How does a small antibody domain hold on to a surface where oily side chains lie among charged and polar ones? It has to cover the nonpolar groups closely while leaving the polar groups with water or a suitable partner. The target here is a YopX protein domain-containing protein from metagenomes, and its site combines aromatic and aliphatic residues on strands, a short helical stretch, and loops bearing amides and carboxylates.

Target sequence: MNNIKFRQAIFLGDEFHHWHYWGFIDGAFIGPETNLSSTSEALKNSQMFTTLLDKNKARIYEGDKVKDWHNDYKAVVVEWDEGWSGFAPFINFTNHHQSDMTEVIGNIYESD

The starting binder is a nanobody: EVQLVESGGGLVQAGGSLRLSCVASGITISSHLLAWYRQPPGNERDWVATIFRGMTGYADSVKGRFTVSRDNAKNTLYLQMNSLEPEDTATYYCWDFRNAIWGQGTLVTVSS

Numbering runs sequentially along each chain and follows no antibody convention. Every structure, and every gain, loss or unchanged result, is a computational estimate and has not been measured.

At the outset, the binder's L33 in CDR1 lies against target F6 and W22, and its framework W47 against target F24 and F29. CDR2 reaches the target's I4, F6, M48, E62 and W80, while CDR3 meets its F29, P32, T39 and L43. Each variant carries one swap and is compared with the working design, meaning the best so far, which is initially the starting nanobody.

A100R, in CDR3, is a poorer predicted binder. The original alanine rests against target T39. Arginine instead hydrogen bonds to the backbone of target K44 and S46, lies along K44 and forms a salt bridge with E62, but it does so with the nanobody docked differently. The new polar contacts therefore come at the expense of the original arrangement, and apparently do not repay its loss.

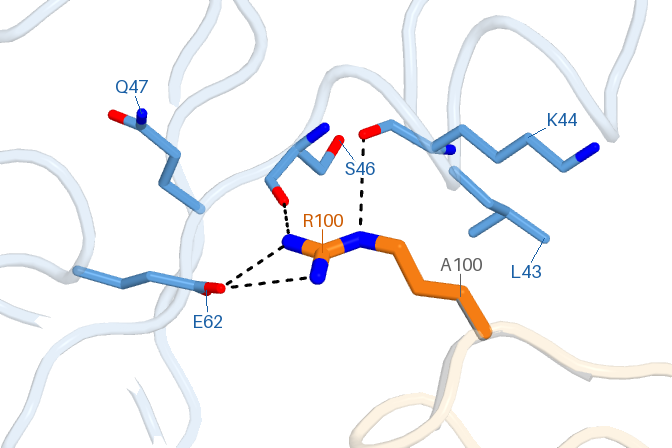
A100R near target L43, K44, S46 and E62, with the old binder laid onto the new pose, the old side chain gray, the new one orange and target residues blue. Throughout, dashed lines are the polar contacts of just the one model drawn; the description keeps to bonds found in a majority of the models.

F97I, also in CDR3, is computed to be strongly unfavorable. Phenylalanine fits against target F29, P32 and L43, whereas with isoleucine no reliable docking emerges. Both side chains are hydrophobic, so the likely difference is shape: a short, branched group cannot span the same surface as a broad, flat ring.

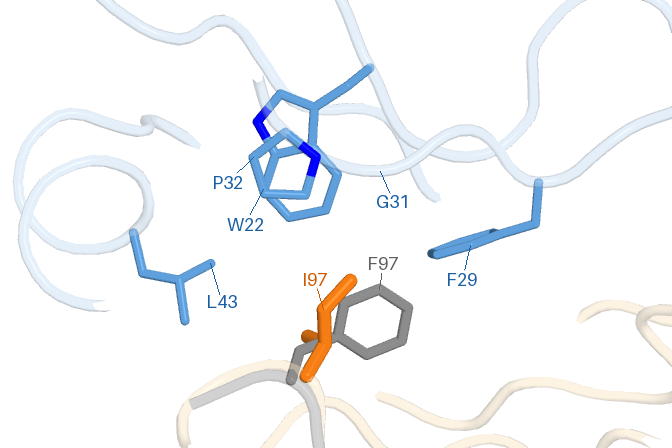
F97I with target W22, F29, P32 and L43.

The CDR2 swap R53N gives a much poorer predicted binder. Arginine forms a salt bridge with target E62 and lies against the target's W80, a pairing that suits its long stem and flat, positive tip. Asparagine has neither the reach nor the charge, which may be why the modelled complex becomes uncertain.

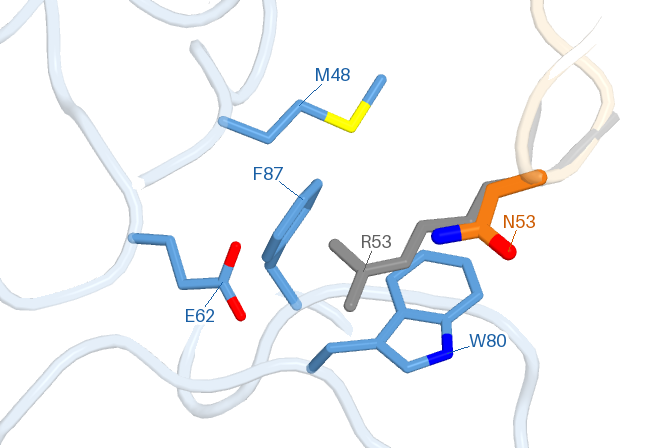
R53N laid onto the earlier design's pose, with target M48, E62, W80 and F87.

Y58S, in CDR2, leaves predicted binding about the same. Tyrosine makes a backbone hydrogen bond to target N2, while serine only grazes the target's N2 and F24. Binder T50 also loses contact with target I4, and binder A100 with target T39. Neither the ring nor these contacts seem essential, and the working design keeps its tyrosine.

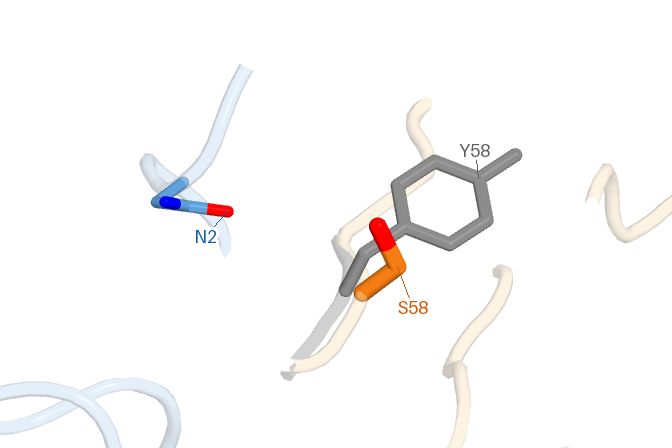
Y58S beside target N2.

Y58H is likewise computed to be neutral and is not adopted. Histidine preserves the backbone hydrogen bond to target N2, although binder T50 and A100 again come away from target I4 and T39. A bond made through the main chain need not depend on the side chain attached to it.

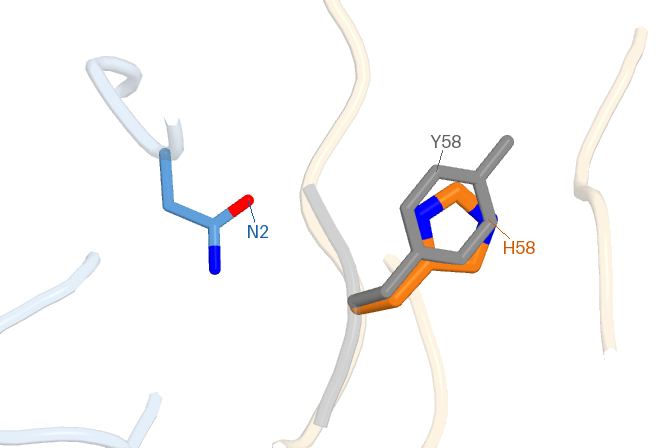
Y58H beside target N2.

With G57P, in CDR2, the nanobody is a poorer predicted binder. Glycine sits at the fringe of target N2 and I4, but proline ends up against target M48 and W80 in an altered docking. Proline restricts backbone angles and has no amide hydrogen, so it may prevent the loop from taking its original shape.

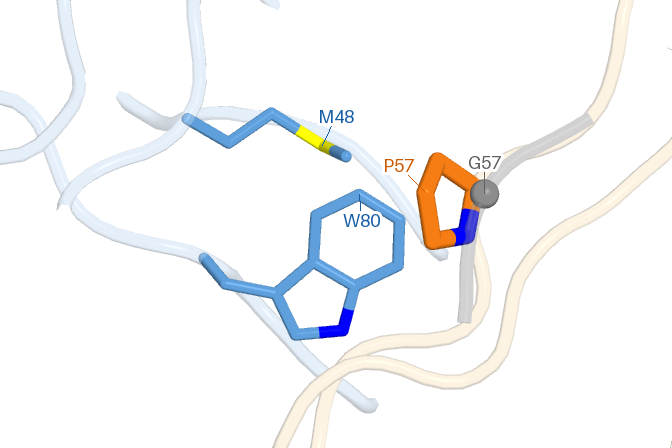
G57P with target M48 and W80, the old binder laid onto the new pose.

T50S is computed to be highly unfavorable. This CDR2 threonine touches target I4 and F29, and the serine variant finds no dependable binding orientation. Serine keeps the hydroxyl but lacks the methyl group, which plausibly fills space among the target's nonpolar residues or helps steady the binder's own strand.

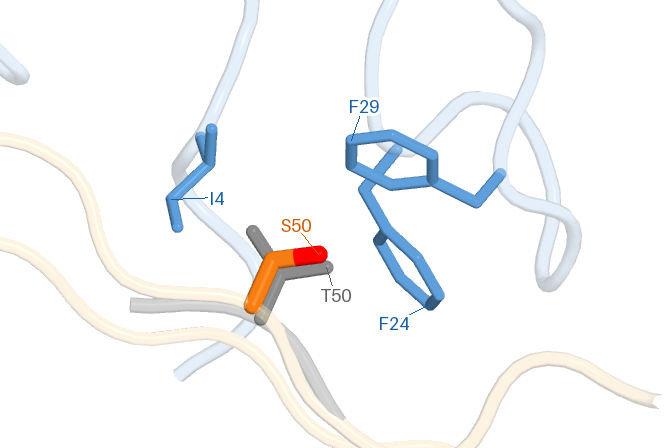
T50S with target I4, F24 and F29.

Y58M makes little difference to predicted binding, so tyrosine stays. Methionine retains the backbone hydrogen bond to target N2, while binder A100 slips off target T39. With small polar, aromatic and flexible nonpolar residues all performing alike, the side chain at 58 appears to contribute little.

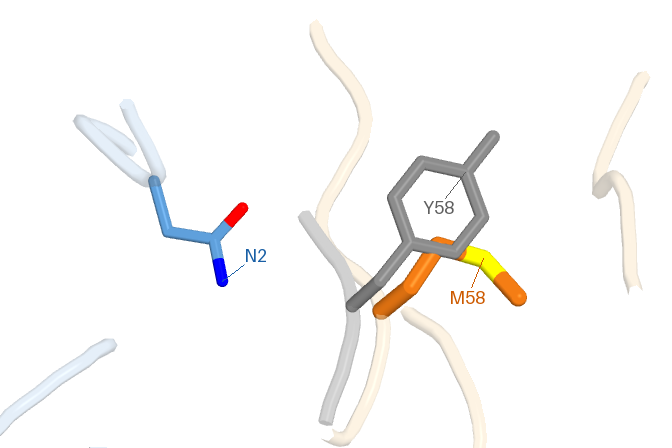
Y58M beside target N2.

R53L is computed to be unfavorable. The salt bridge to target E62 and the contact with target W80 both disappear, the nanobody shifts, and leucine finds no consistent partner. A hydrophobic side chain might seem a reasonable neighbor for tryptophan, but nonpolar bulk alone does not appear to replace arginine.

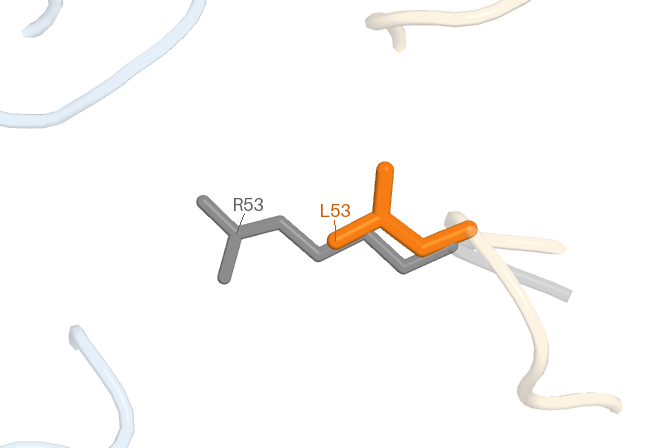
R53L with the old binder laid onto the new pose and no target residue near enough to be drawn.

I51V, in CDR2, yields a far poorer predicted binder. Isoleucine only brushes target I4, and valine has no stable target contact. Around it, binder F52 gains contact with target I4, but binder T50 loses that residue, binder Y58 loses its hydrogen bond to target N2, and binder F97 leaves target P32. The direct contact hardly explains so large an effect; isoleucine may instead support the loop from within.

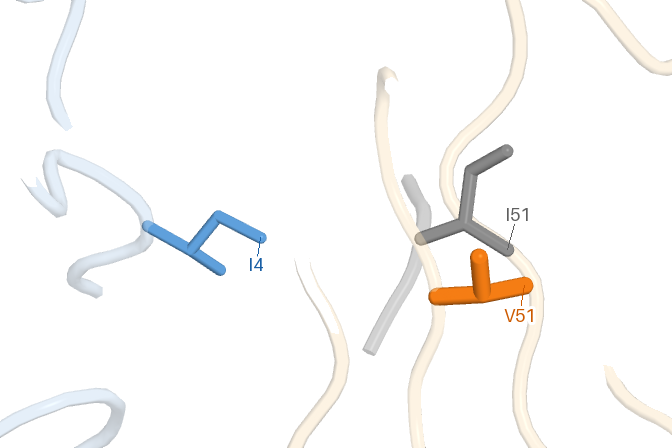
I51V beside target I4.

F52Y, in CDR2, produces a better predicted binder and becomes the working design. Tyrosine lies against target F6 and M48 just as phenylalanine does, while binder A100 loses its contact with target T39. The ring still suits these nonpolar neighbors, and the added hydroxyl may make its edge more compatible with water. No new hydrogen bond appears, however, and the contacts leave the gain unexplained.

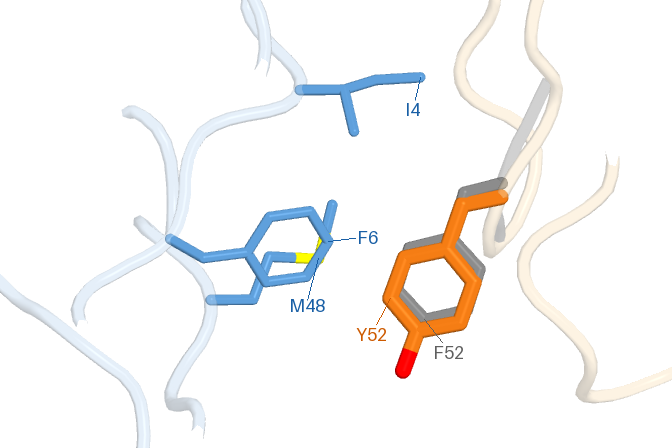
F52Y with target I4, F6 and M48.

On this new background, R53G is computed to be very unfavorable. Removing the side chain takes away the salt bridge to target E62 and the surface offered to target W80, and no convincing complex forms. Glycine may loosen the loop too, but the simplest reading is that, like asparagine and leucine, it lacks arginine's long, charged arm.

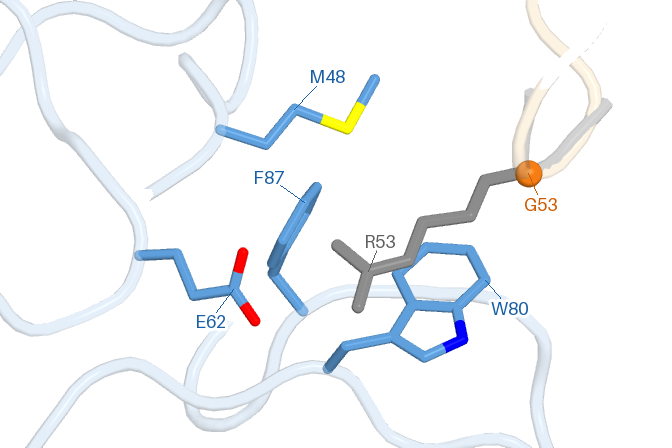
R53G laid onto the earlier design's pose, with target M48, E62, W80 and F87.

M55I, in CDR2, is a much poorer predicted binder. Methionine touches target N3, I4 and M48, and isoleucine keeps only I4 and M48; binder W47 also loses contact with target A28. These modest changes do not fully account for the penalty. A flexible, unbranched chain may settle into this spot more easily than one that branches next to the backbone.

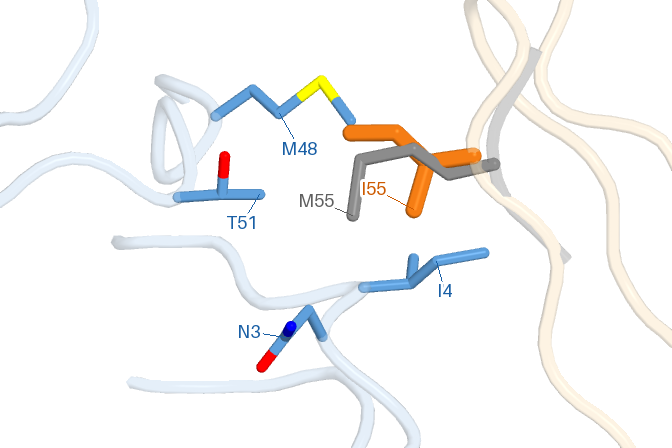
M55I with target N3, I4, M48 and T51.

The CDR3 swap R98N is computed to be favorable, and it joins F52Y in the working design. Arginine only skims target S40 and L43, whereas asparagine rests against L43. Elsewhere, binder L33 trades target F29 for L43, binder W95 reaches target T39, and binder F97 gains target W22. Removing a long, positive side chain with no charged partner at the interface may let CDR3 sit closer to the target's helix.

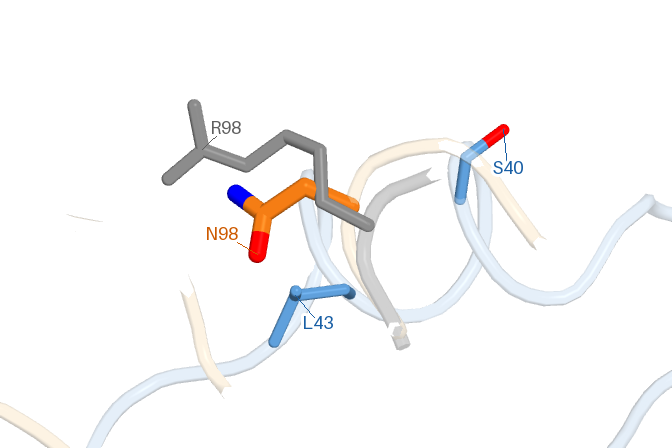
R98N with target S40 and L43.

G57T gives a better predicted binder and is carried forward as well. Where glycine makes only glancing contact, threonine hydrogen bonds to the backbone of target N2 and fits against target I4 and F24. Binder L33 and T50 also gain target F24, and binder W47 gains target G27, while T50 leaves target I4 and F29 and binder M55 leaves target N3. Threonine seems well matched to a place where exposed backbone adjoins nonpolar side chains, offering both a hydroxyl and a methyl group without proline's rigidity.

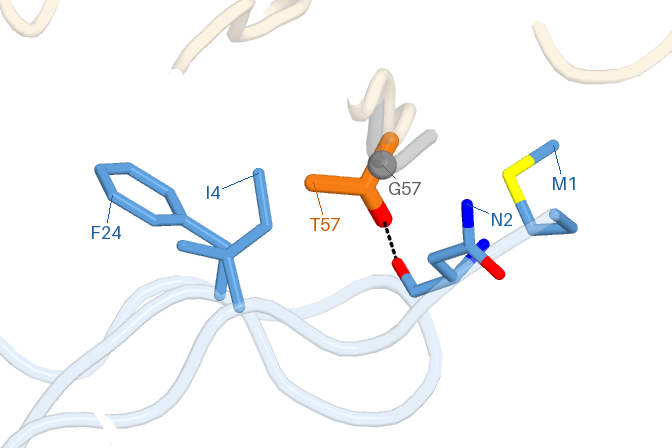
G57T with target M1, N2, I4 and F24.

N98D is computed to be neutral, and asparagine is retained. Aspartate has nearly the same shape and lies against target L43 in the same way. Since an amide and a carboxylate serve equally, the earlier gain probably comes from shortening the side chain, removing its positive charge, or both.

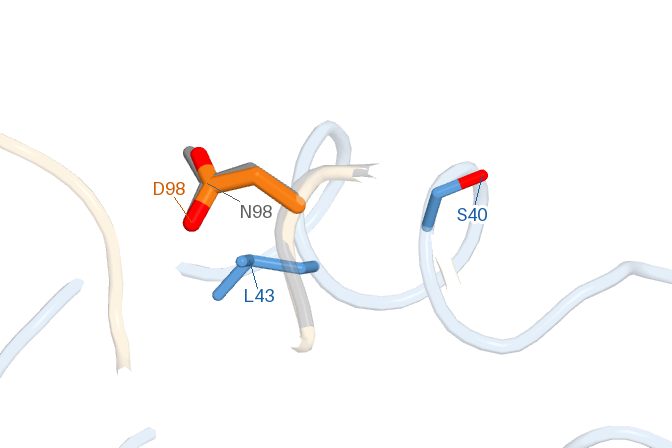
N98D with target S40 and L43.

Next door in CDR3, N99S is neither a better nor a poorer predicted binder. Asparagine and serine both make only marginal contact with target S40, as expected for small polar residues at the rim of an interface. The working design is unchanged.

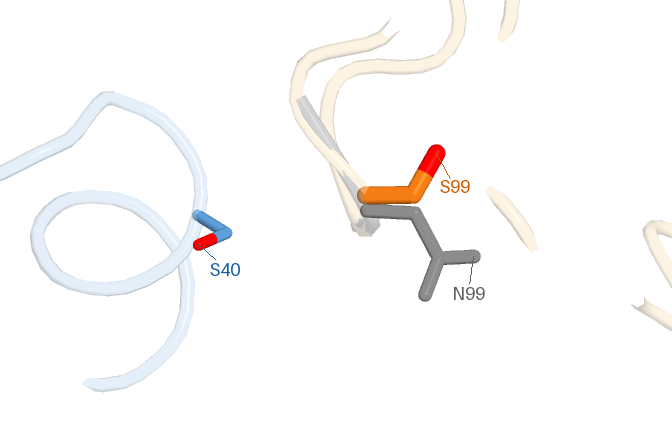
N99S beside target S40.

R53G, now tried with Y52, T57 and N98 in place, is again computed to be strongly unfavorable. Without arginine's salt bridge to target E62 and its contact with target W80, the docking is unreliable. The gains made elsewhere evidently cannot compensate for this side chain.

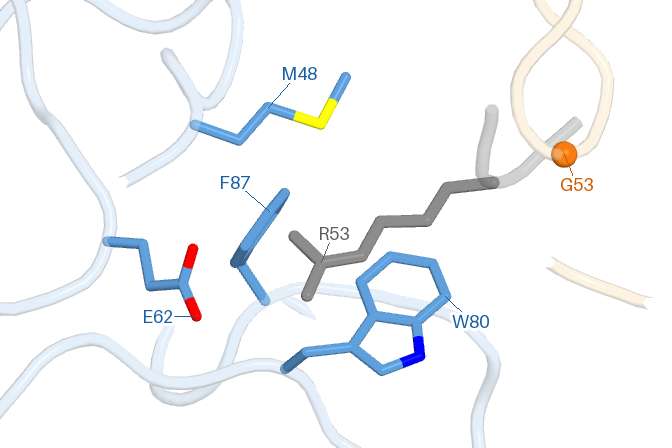
R53G with target M48, E62, W80 and F87.

Y58I has no appreciable effect on predicted binding and is not kept. In this working design, tyrosine merely brushes target G27, and isoleucine does the same. The hydrogen bond to target N2 now comes from binder T57, and position 58 remains tolerant.

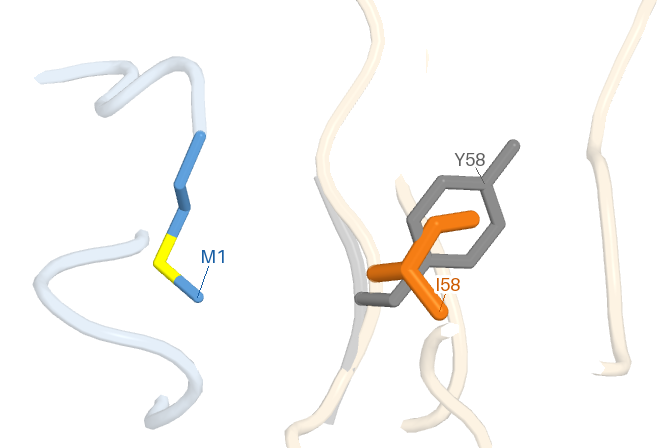
Y58I near target M1.

The best design overall is F52Y+G57T+R98N, a far better predicted binder than the starting nanobody, with a confidently modelled interface.

Its sequence is: EVQLVESGGGLVQAGGSLRLSCVASGITISSHLLAWYRQPPGNERDWVATIYRGMTTYADSVKGRFTVSRDNAKNTLYLQMNSLEPEDTATYYCWDFNNAIWGQGTLVTVSS

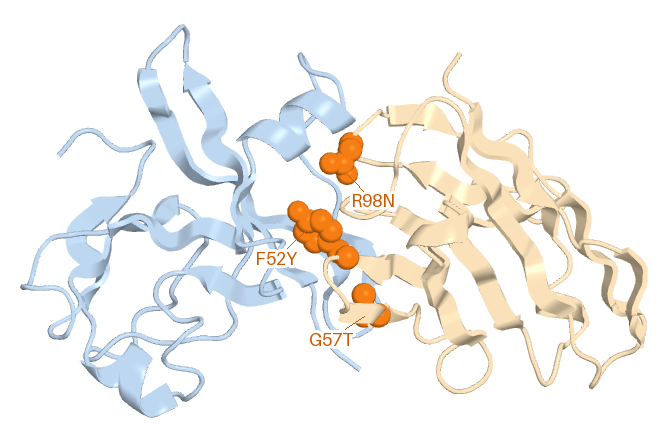
The whole final complex, with the target pale blue, the binder pale orange and the side chains that differ from the start as orange spheres.

Against this target, the predictions favor a broad nonpolar contact surface supported by a few well-placed polar bonds. Binder position 53 wants arginine, which reaches target E62 while lying against W80. Position 97 wants an aromatic ring, which in the best design meets target W22, F24, F29 and T39. In CDR2, the preferred residues are tyrosine at 52 against target I4, F6 and M48, flexible methionine at 55, and threonine at 57 to pair with the backbone of target N2. At 98, a short polar side chain, neutral or acidic, suits the place beside target L43. Binder L33, W47 and W95 add nonpolar contact and binder D60 forms a backbone hydrogen bond with target G27, though these positions remain untested.

The predictions disfavor trimming binder T50 or I51, putting isoleucine at 55 or 97, placing proline at 57 or arginine at 98 or 100, and every tested replacement of R53. Position 58 accepts varied side chains, and 99 accepts either small polar residue tried. At the closely fitted positions, chemical similarity is an unreliable guide, since even the loss of one methyl group can carry a large predicted cost.